# Fitting a nanobody to a YlxR domain

The binder in this study covered a patch of helices, loops and a little strand on a YlxR domain-containing protein from Chloroflexota. The patch mixed nonpolar side chains with acidic and basic ones, and included the helix and tail at the end of the chain.

Target sequence: MTSRKARRRRHVPQRTCVGCKEVLPKRSLIRIVRGSDGVQVDLTGKEPGRGAYLHDKRSCWQLALRGALARALRTELTAEASEALTAFMDELTDE

Starting nanobody (VHH) sequence: EVQLVESGGGVVQPGGSLRLSCAASGFDIGSRNMHWVRQAPGKGPEWVSSIFRNRVHTLYADSVKGRFTISRDNSKNTLYLQMNSLRPEDTALYYCARTPRRRTGPSHYALRFAYSSQGTLVTVSS

Modelled complex:
């Protein structure tokens, strides 16, 4: 580690999309959080709780909702959470 | 053509209440996920609350939980944000928005909300 702290201030943290497994800048991904009130989309990126990350692509959400999201968050999804996530997914495209 | 027009902002003391309205035209507000977003002076946009099209779920930023309530009236094609126990840090320009589509271009961030209006200003000061 050279003394590159000033340069690393421009570095964008990276996360893995739980759907497609691609590593991407964190800010290009949608965060899903397991908070005290359950699993929900975190549109701030700052909500407390265990997080998982997804592309803004429908196909990644489809894969994640088949099990990968629940595994990443270490919880089962309630029917309410699944419905809310599905409603969010339905407005996404793959383009 | 799609339009969203916000109203109901104003100046209020800490602890006060306001109800914001967002009148929609050009689409059925009940058919889309709807959001409130705010932008404080000198800061970037901050998501506040969402209501989903199936009316099953509402979501709130942790900073507003218990104080703000999102709702809509489909017969009036209008989205609401009831804001109680207001604090100085709630001071911002408030917008309603639909869930944005993926932005085309050289870079992408988290979802970008599409707002097509000037918003409504809320100022909380003593």
């Amino acid at each position: 580690m050279t003394s590159r702290k000033a340069r690393r201030r421009r570095h964008v943290p990276q996360r893995t999309c739980v759907g497609c497994k691609e590593v991407l800048p964190k800010r290009s991904l949608i965060r899903i959080v397991r908070g005290s009130d359950g699993v929900q989309v975190d549109l701030t990126g700052k909500e407390p709780g265990r997080g998982a990350y997804l592309h803004d692509k429908r196909s990644c959400w489809q894969l994640a909702l088949r099990g990968a999201l629940a595994r990443a968050l270490r919880t089962e999804l309630t029917a309410e959470a699944s419905e809310a996530l599905t409603a969010f997914m339905d407005e996404l495209t793959d383009e | 053509e799609v339009q969203l027009v916000e109203s109901g902002g104003g100046v209020v003391q800490p602890g006060g209440s306001l109800r914001l309205s967002c009148a929609a035209s050009g689409f059925d507000i009940g058919s889309r996920n709807m959001h409130w977003v705010r932008q404080a002076p000198g800061k970037g946009p901050e998501w506040v609350s969402s209501i989903f099209r199936n009316r099953v779920h509402t979501l709130y930023a942790d900073s507003v939980k218990g104080r703000f309530t999102i709702s809509r009236d489909n017969s009036k094609n209008t989205l609401y944000l009831q804001m109680n126990s207001l604090r100085p840090e709630d001071t911002a320009l408030y917008y309603c928005a639909r869930t944005p589509r993926r932005r085309t271009g050289p870079s992408h961030y988290a979802l970008r909300f599409a707002y097509s209006s000037q918003g409504t200003l809320v100022t909380v000061s003593s």

Residues are numbered sequentially along each chain, not by an antibody scheme, and CDR1 to CDR3 are the nanobody's variable loops. All structures, and all gains or losses in binding, were computed rather than measured. Each design made one substitution in the current lead, initially the starting nanobody, which the model could not place reliably on the target.

## L59->D

L59->D, just after CDR2, was expected to hurt binding and was dropped. It exchanged a nonpolar side chain for a short acidic one. Neither version had a dependable position on the target, so contacts could not explain the result.

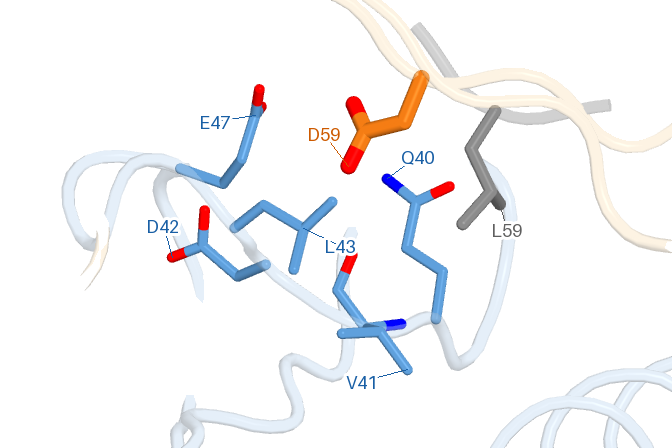
L59->D near target Q40, L43 and E47, with the old side chain gray, the new one orange and target residues blue. Each close-up shows one of several predicted models, with close polar atoms joined by dashes; a bond that most other predictions lack is treated as absent in the text.

## R32->N

With R32->N in CDR1, the nanobody was predicted to bind more weakly, and the starting sequence remained the current lead. A long, positive side chain became short and neutral, but again there was no trustworthy complex to interpret.

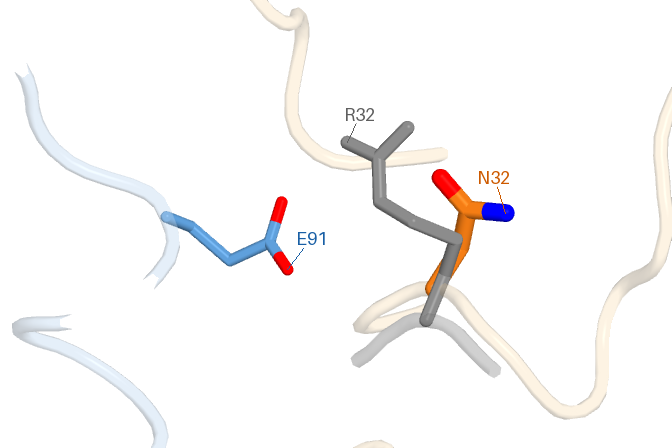
R32->N beside target E91.

## A110->G

A110->G in CDR3 made binding more likely, by the model, and this design became the current lead. The nanobody now took a defined position, with the backbone of its G110 hydrogen-bonded to that of target R27. Glycine lacks alanine's methyl group and permits more backbone conformations, and either property may have let the two main chains meet.

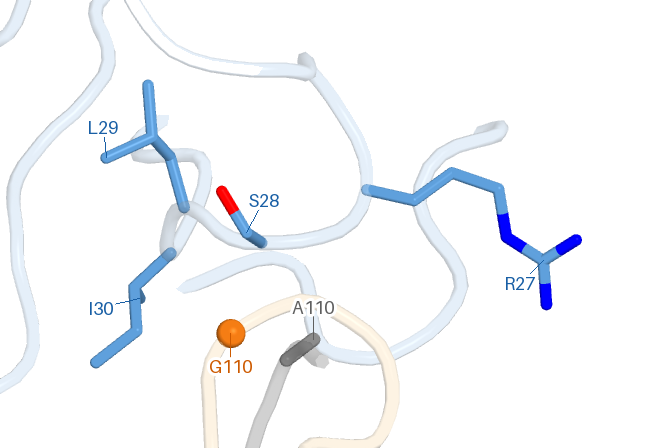
A110->G with target residues R27 to I30.

## R101->W

The CDR3 substitution R101->W was predicted to weaken binding and was not kept. The arginine had only grazed T93 and E95 in the target's tail, yet the tryptophan design could not be placed with confidence. Such light contacts explained little, although the bulky ring or the loss of positive charge near an acidic tail may have mattered.

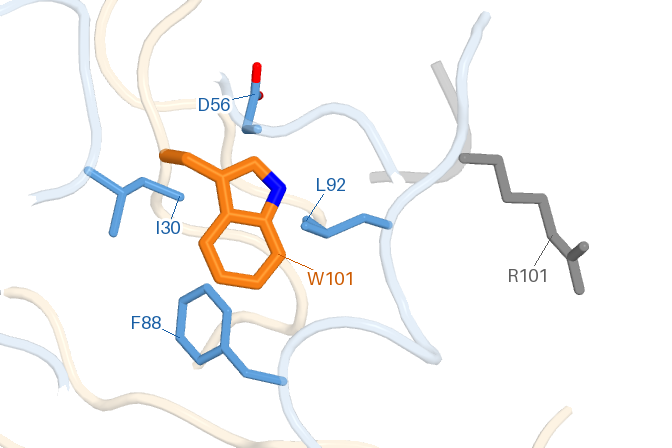
R101->W laid onto the earlier design's pose, with target I30, D56, F88 and L92.

## R32->Y

R32->Y left the nanobody less likely to bind, by the model, and was discarded. In the current lead, this arginine rested against target E91; with tyrosine, the arrangement of the complex became uncertain. Both a small and a large neutral replacement had now fared worse, suggesting that positive charge was useful near this glutamate.

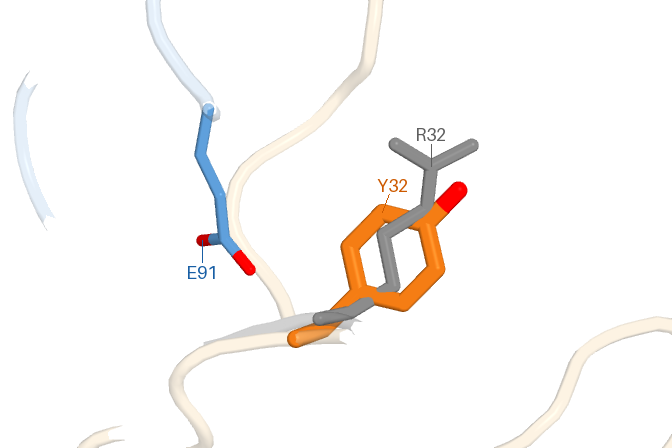
R32->Y beside target E91.

## T99->H

Predicted binding was about the same after T99->H, early in CDR3, so threonine stayed. It had lain against target E91 and hydrogen-bonded to it. Histidine lost that bond but touched target F88 as well as E91, plausibly trading a polar interaction for packing of similar worth.

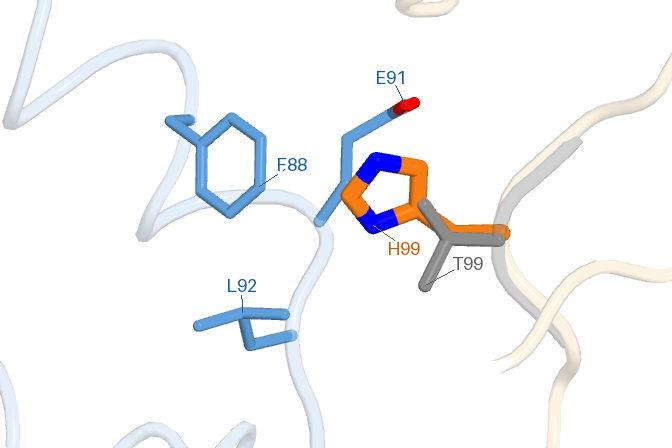
T99->H with target F88, E91 and L92.

## F52->L

The design carrying F52->L in CDR2 was predicted to bind more tightly and became the current lead. Phenylalanine had contacted A84 and F88 on the target's last helix, and leucine reached A87 as well. Binder L59 also came against target F88, while binder L111 left it. The smaller, branched side chain may have fitted the helix better than a flat ring.

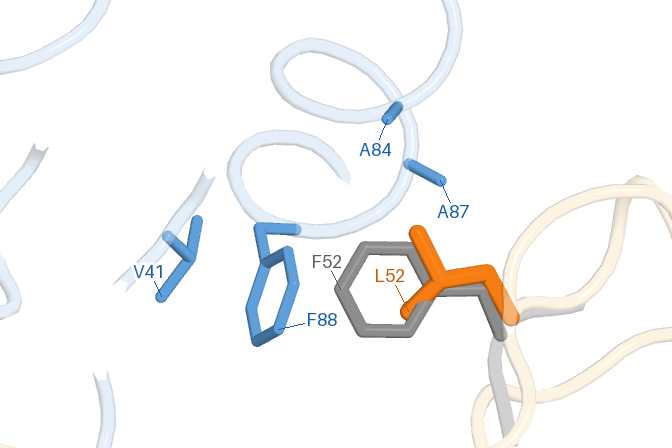
F52->L with target V41, A84, A87 and F88.

## S107->T

S107->T in CDR3 was expected neither to help nor to hurt, and was not adopted. Serine and threonine both only brushed target R27 and S28, so the added methyl group apparently had little to engage.

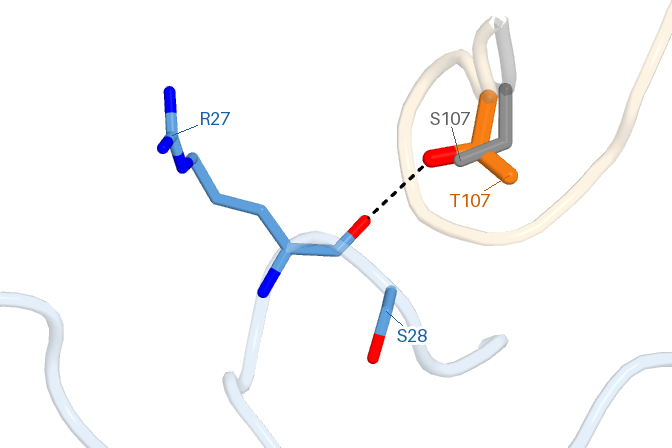
S107->T near target R27 and S28.

## N33->D

N33->D in CDR1 was expected to hurt binding severely and was rejected. The asparagine had hydrogen-bonded to the backbone of target A87, and had engaged target E91 through packing and through hydrogen bonds from both side chain and backbone. With aspartate, no reliable complex emerged. Although similar in shape, its side chain cannot donate hydrogen bonds when charged, and it probably repelled E91.

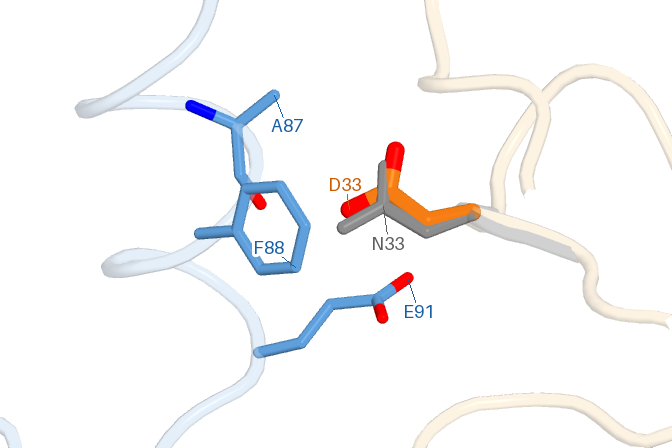
N33->D laid onto the earlier design's pose, with target A87, F88 and E91.

## Y109->R

Y109->R in CDR3 made little difference to predicted binding, and the current lead stood. Both side chains lay along target L43, T44 and G45, and arginine added a hydrogen bond to the T44 backbone. Elsewhere, binder H108 gained a hydrogen bond to the backbone of target L43, while binder H57 lost touch with target E80. Exposed hydrogen bonds compete with water, which may explain why the new ones brought no net gain.

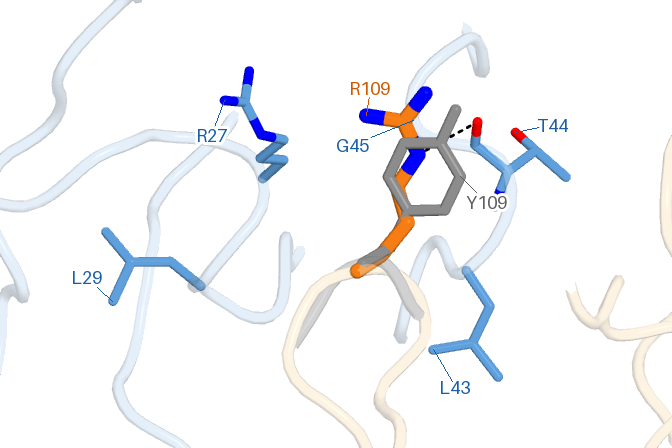
Y109->R with target R27, L29, L43, T44 and G45.

## H57->T

After H57->T in CDR2, the nanobody was about as likely to bind, by the model, and histidine was retained. The shorter threonine kept the contact with target A84 but not that with E80, and binder R53 no longer touched target A87. These lost contacts seemed to contribute little.

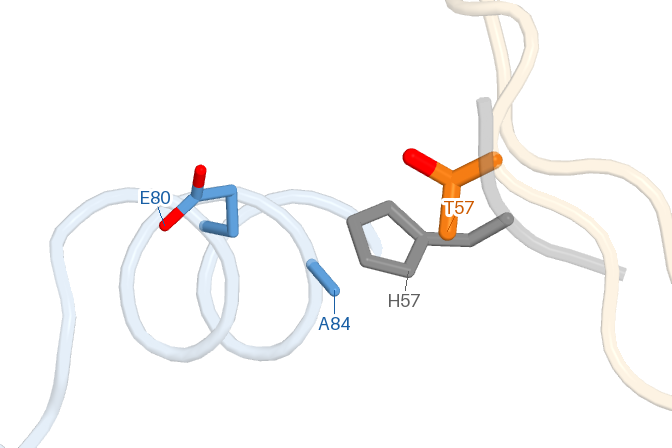
H57->T beside target E80 and A84.

## N33->M

With N33->M, the nanobody was predicted to bind far more tightly, and this design became the current lead. Methionine gave up asparagine's hydrogen bonds and lay against target F88 as well as E91. Its flexible, nonpolar side chain plausibly suited both the aromatic ring and the glutamate's carbon stem.

The neighboring CDR2 contacts shifted too. Binder L52 exchanged target A84 for E91. Binder R53 lost its packing against target A87 and its salt bridge to D90, but hydrogen-bonded to the D90 backbone and, through its own backbone, to E91. The gain may therefore have come from covering F88 while E91 still found a polar partner.

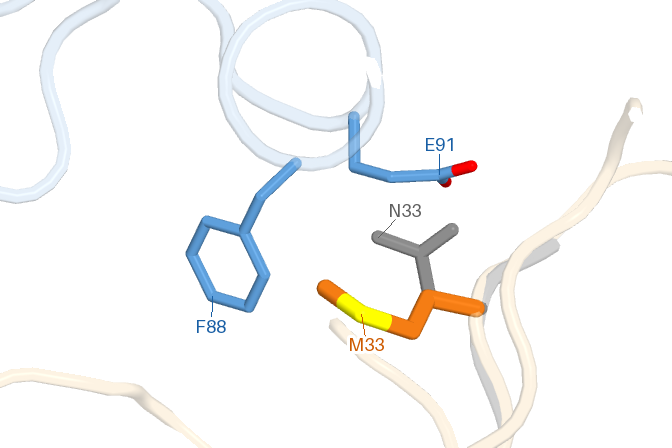
N33->M with target F88 and E91, the old binder laid onto the new pose.

## L111->Y

L111->Y in CDR3 left predicted binding essentially unchanged and was not carried forward. Leucine had touched target L43, whereas the larger tyrosine also reached I30 and F88, and binder Y109 gained a contact with target R27. The contacts did not reveal why this wider coverage brought no benefit.

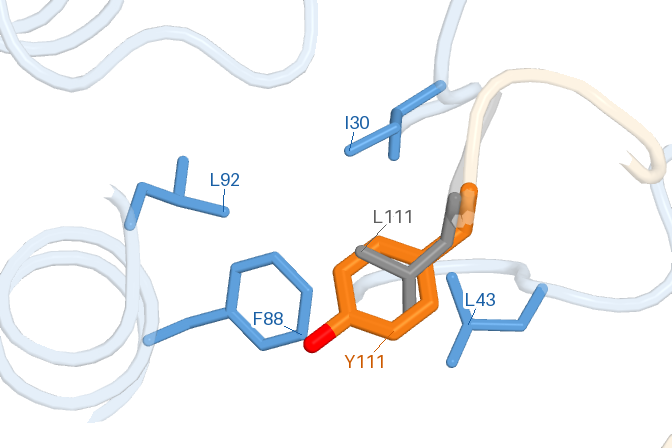
L111->Y with target I30, L43, F88 and L92.

## Y109->G

Removing a side chain through Y109->G had no clear effect on expected binding, so tyrosine stayed. Its packing along target L43, T44 and G45 gave way to glancing contacts with R27, L29, I30 and L43, while binder L111 picked up target I30. Since arginine had also been tolerated, the aromatic ring appeared dispensable.

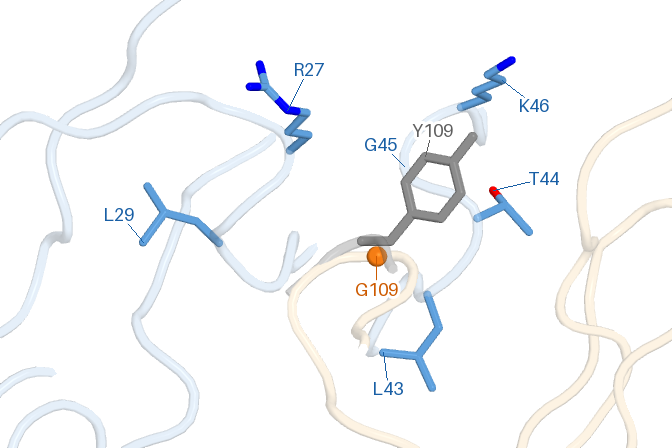
Y109->G with target R27, L29 and L43 to K46.

## R103->K

The design with R103->K in CDR3 was predicted to bind about as well as the current lead and did not replace it. Lysine preserved the salt bridge to target D56, the hydrogen bond to its backbone, and the packing against D56 and E95. It lost contact with target K57 and held T93 by hydrogen bonds instead of packing. Either long, positive side chain seemed to suit this acidic region.

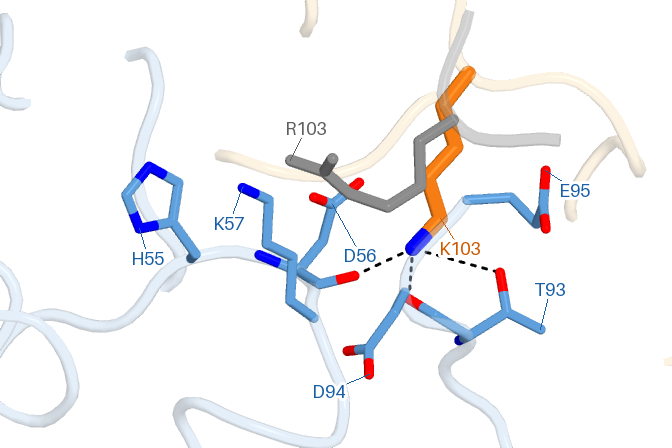
R103->K with target H55 to K57 and T93 to E95.

## G110->R

G110->R was expected to hurt binding, and glycine was kept. Arginine hydrogen-bonded to the backbone of target T44, but the main-chain bond to target R27 disappeared. The losses spread along CDR3: binder R103 left target T93, binder L111 left target L43, and binder R112 lost its salt bridge to target D56. Alanine had also fared worse than glycine, suggesting that a side chain here disturbed the seating of the loop.

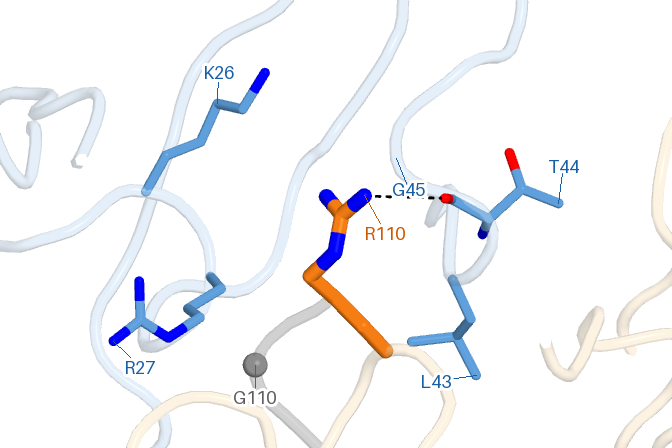
G110->R with target K26, R27 and L43 to G45, the old binder laid onto the new pose.

## N33->M + F52->L + A110->G

The best design overall carried N33->M + F52->L + A110->G. It was predicted to bind far more tightly than the starting nanobody, although confidence in its modelled interface was only moderate.

Final sequence: EVQLVESGGGVVQPGGSLRLSCAASGFDIGSRMMHWVRQAPGKGPEWVSSILRNRVHTLYADSVKGRFTISRDNSKNTLYLQMNSLRPEDTALYYCARTPRRRTGPSHYGLRFAYSSQGTLVTVSS

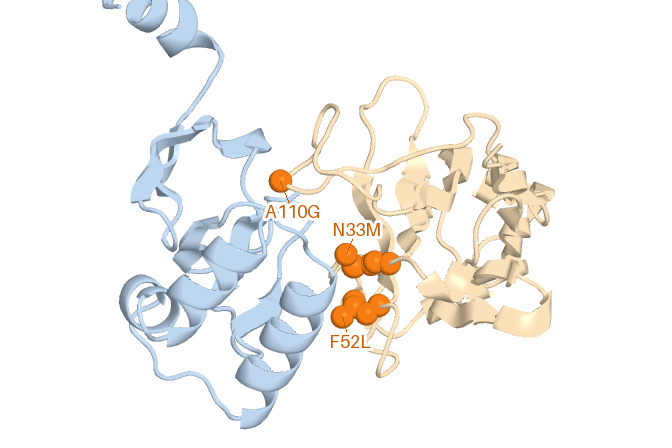
The final complex, with the target pale blue, the binder pale orange and side chains that differ from the start as orange spheres.

## What this target wanted from a binder

The predictions favored nonpolar side chains against the target's last helix, around A87, F88 and E91. Methionine at binder position 33 gave the largest gain, leucine outperformed phenylalanine at 52, and binder L59 also covered F88. In CDR3 they favored glycine at 110, whose backbone paired with that of target R27.

Positive side chains appeared to suit the target's acidic residues: binder R32 and R53 at E91, and binder R112 and either arginine or lysine at 103 beside D56. Binder positions 57, 99, 107, 109 and 111 tolerated the substitutions tried, and extra contacts there brought no predicted gain.

Above all, the predictions argued against aspartate at binder position 33, next to target E91. They also disfavored alanine or arginine at 110, the neutral replacements tried for binder R32 and R101, and aspartate at 59, which was tested only in the starting sequence.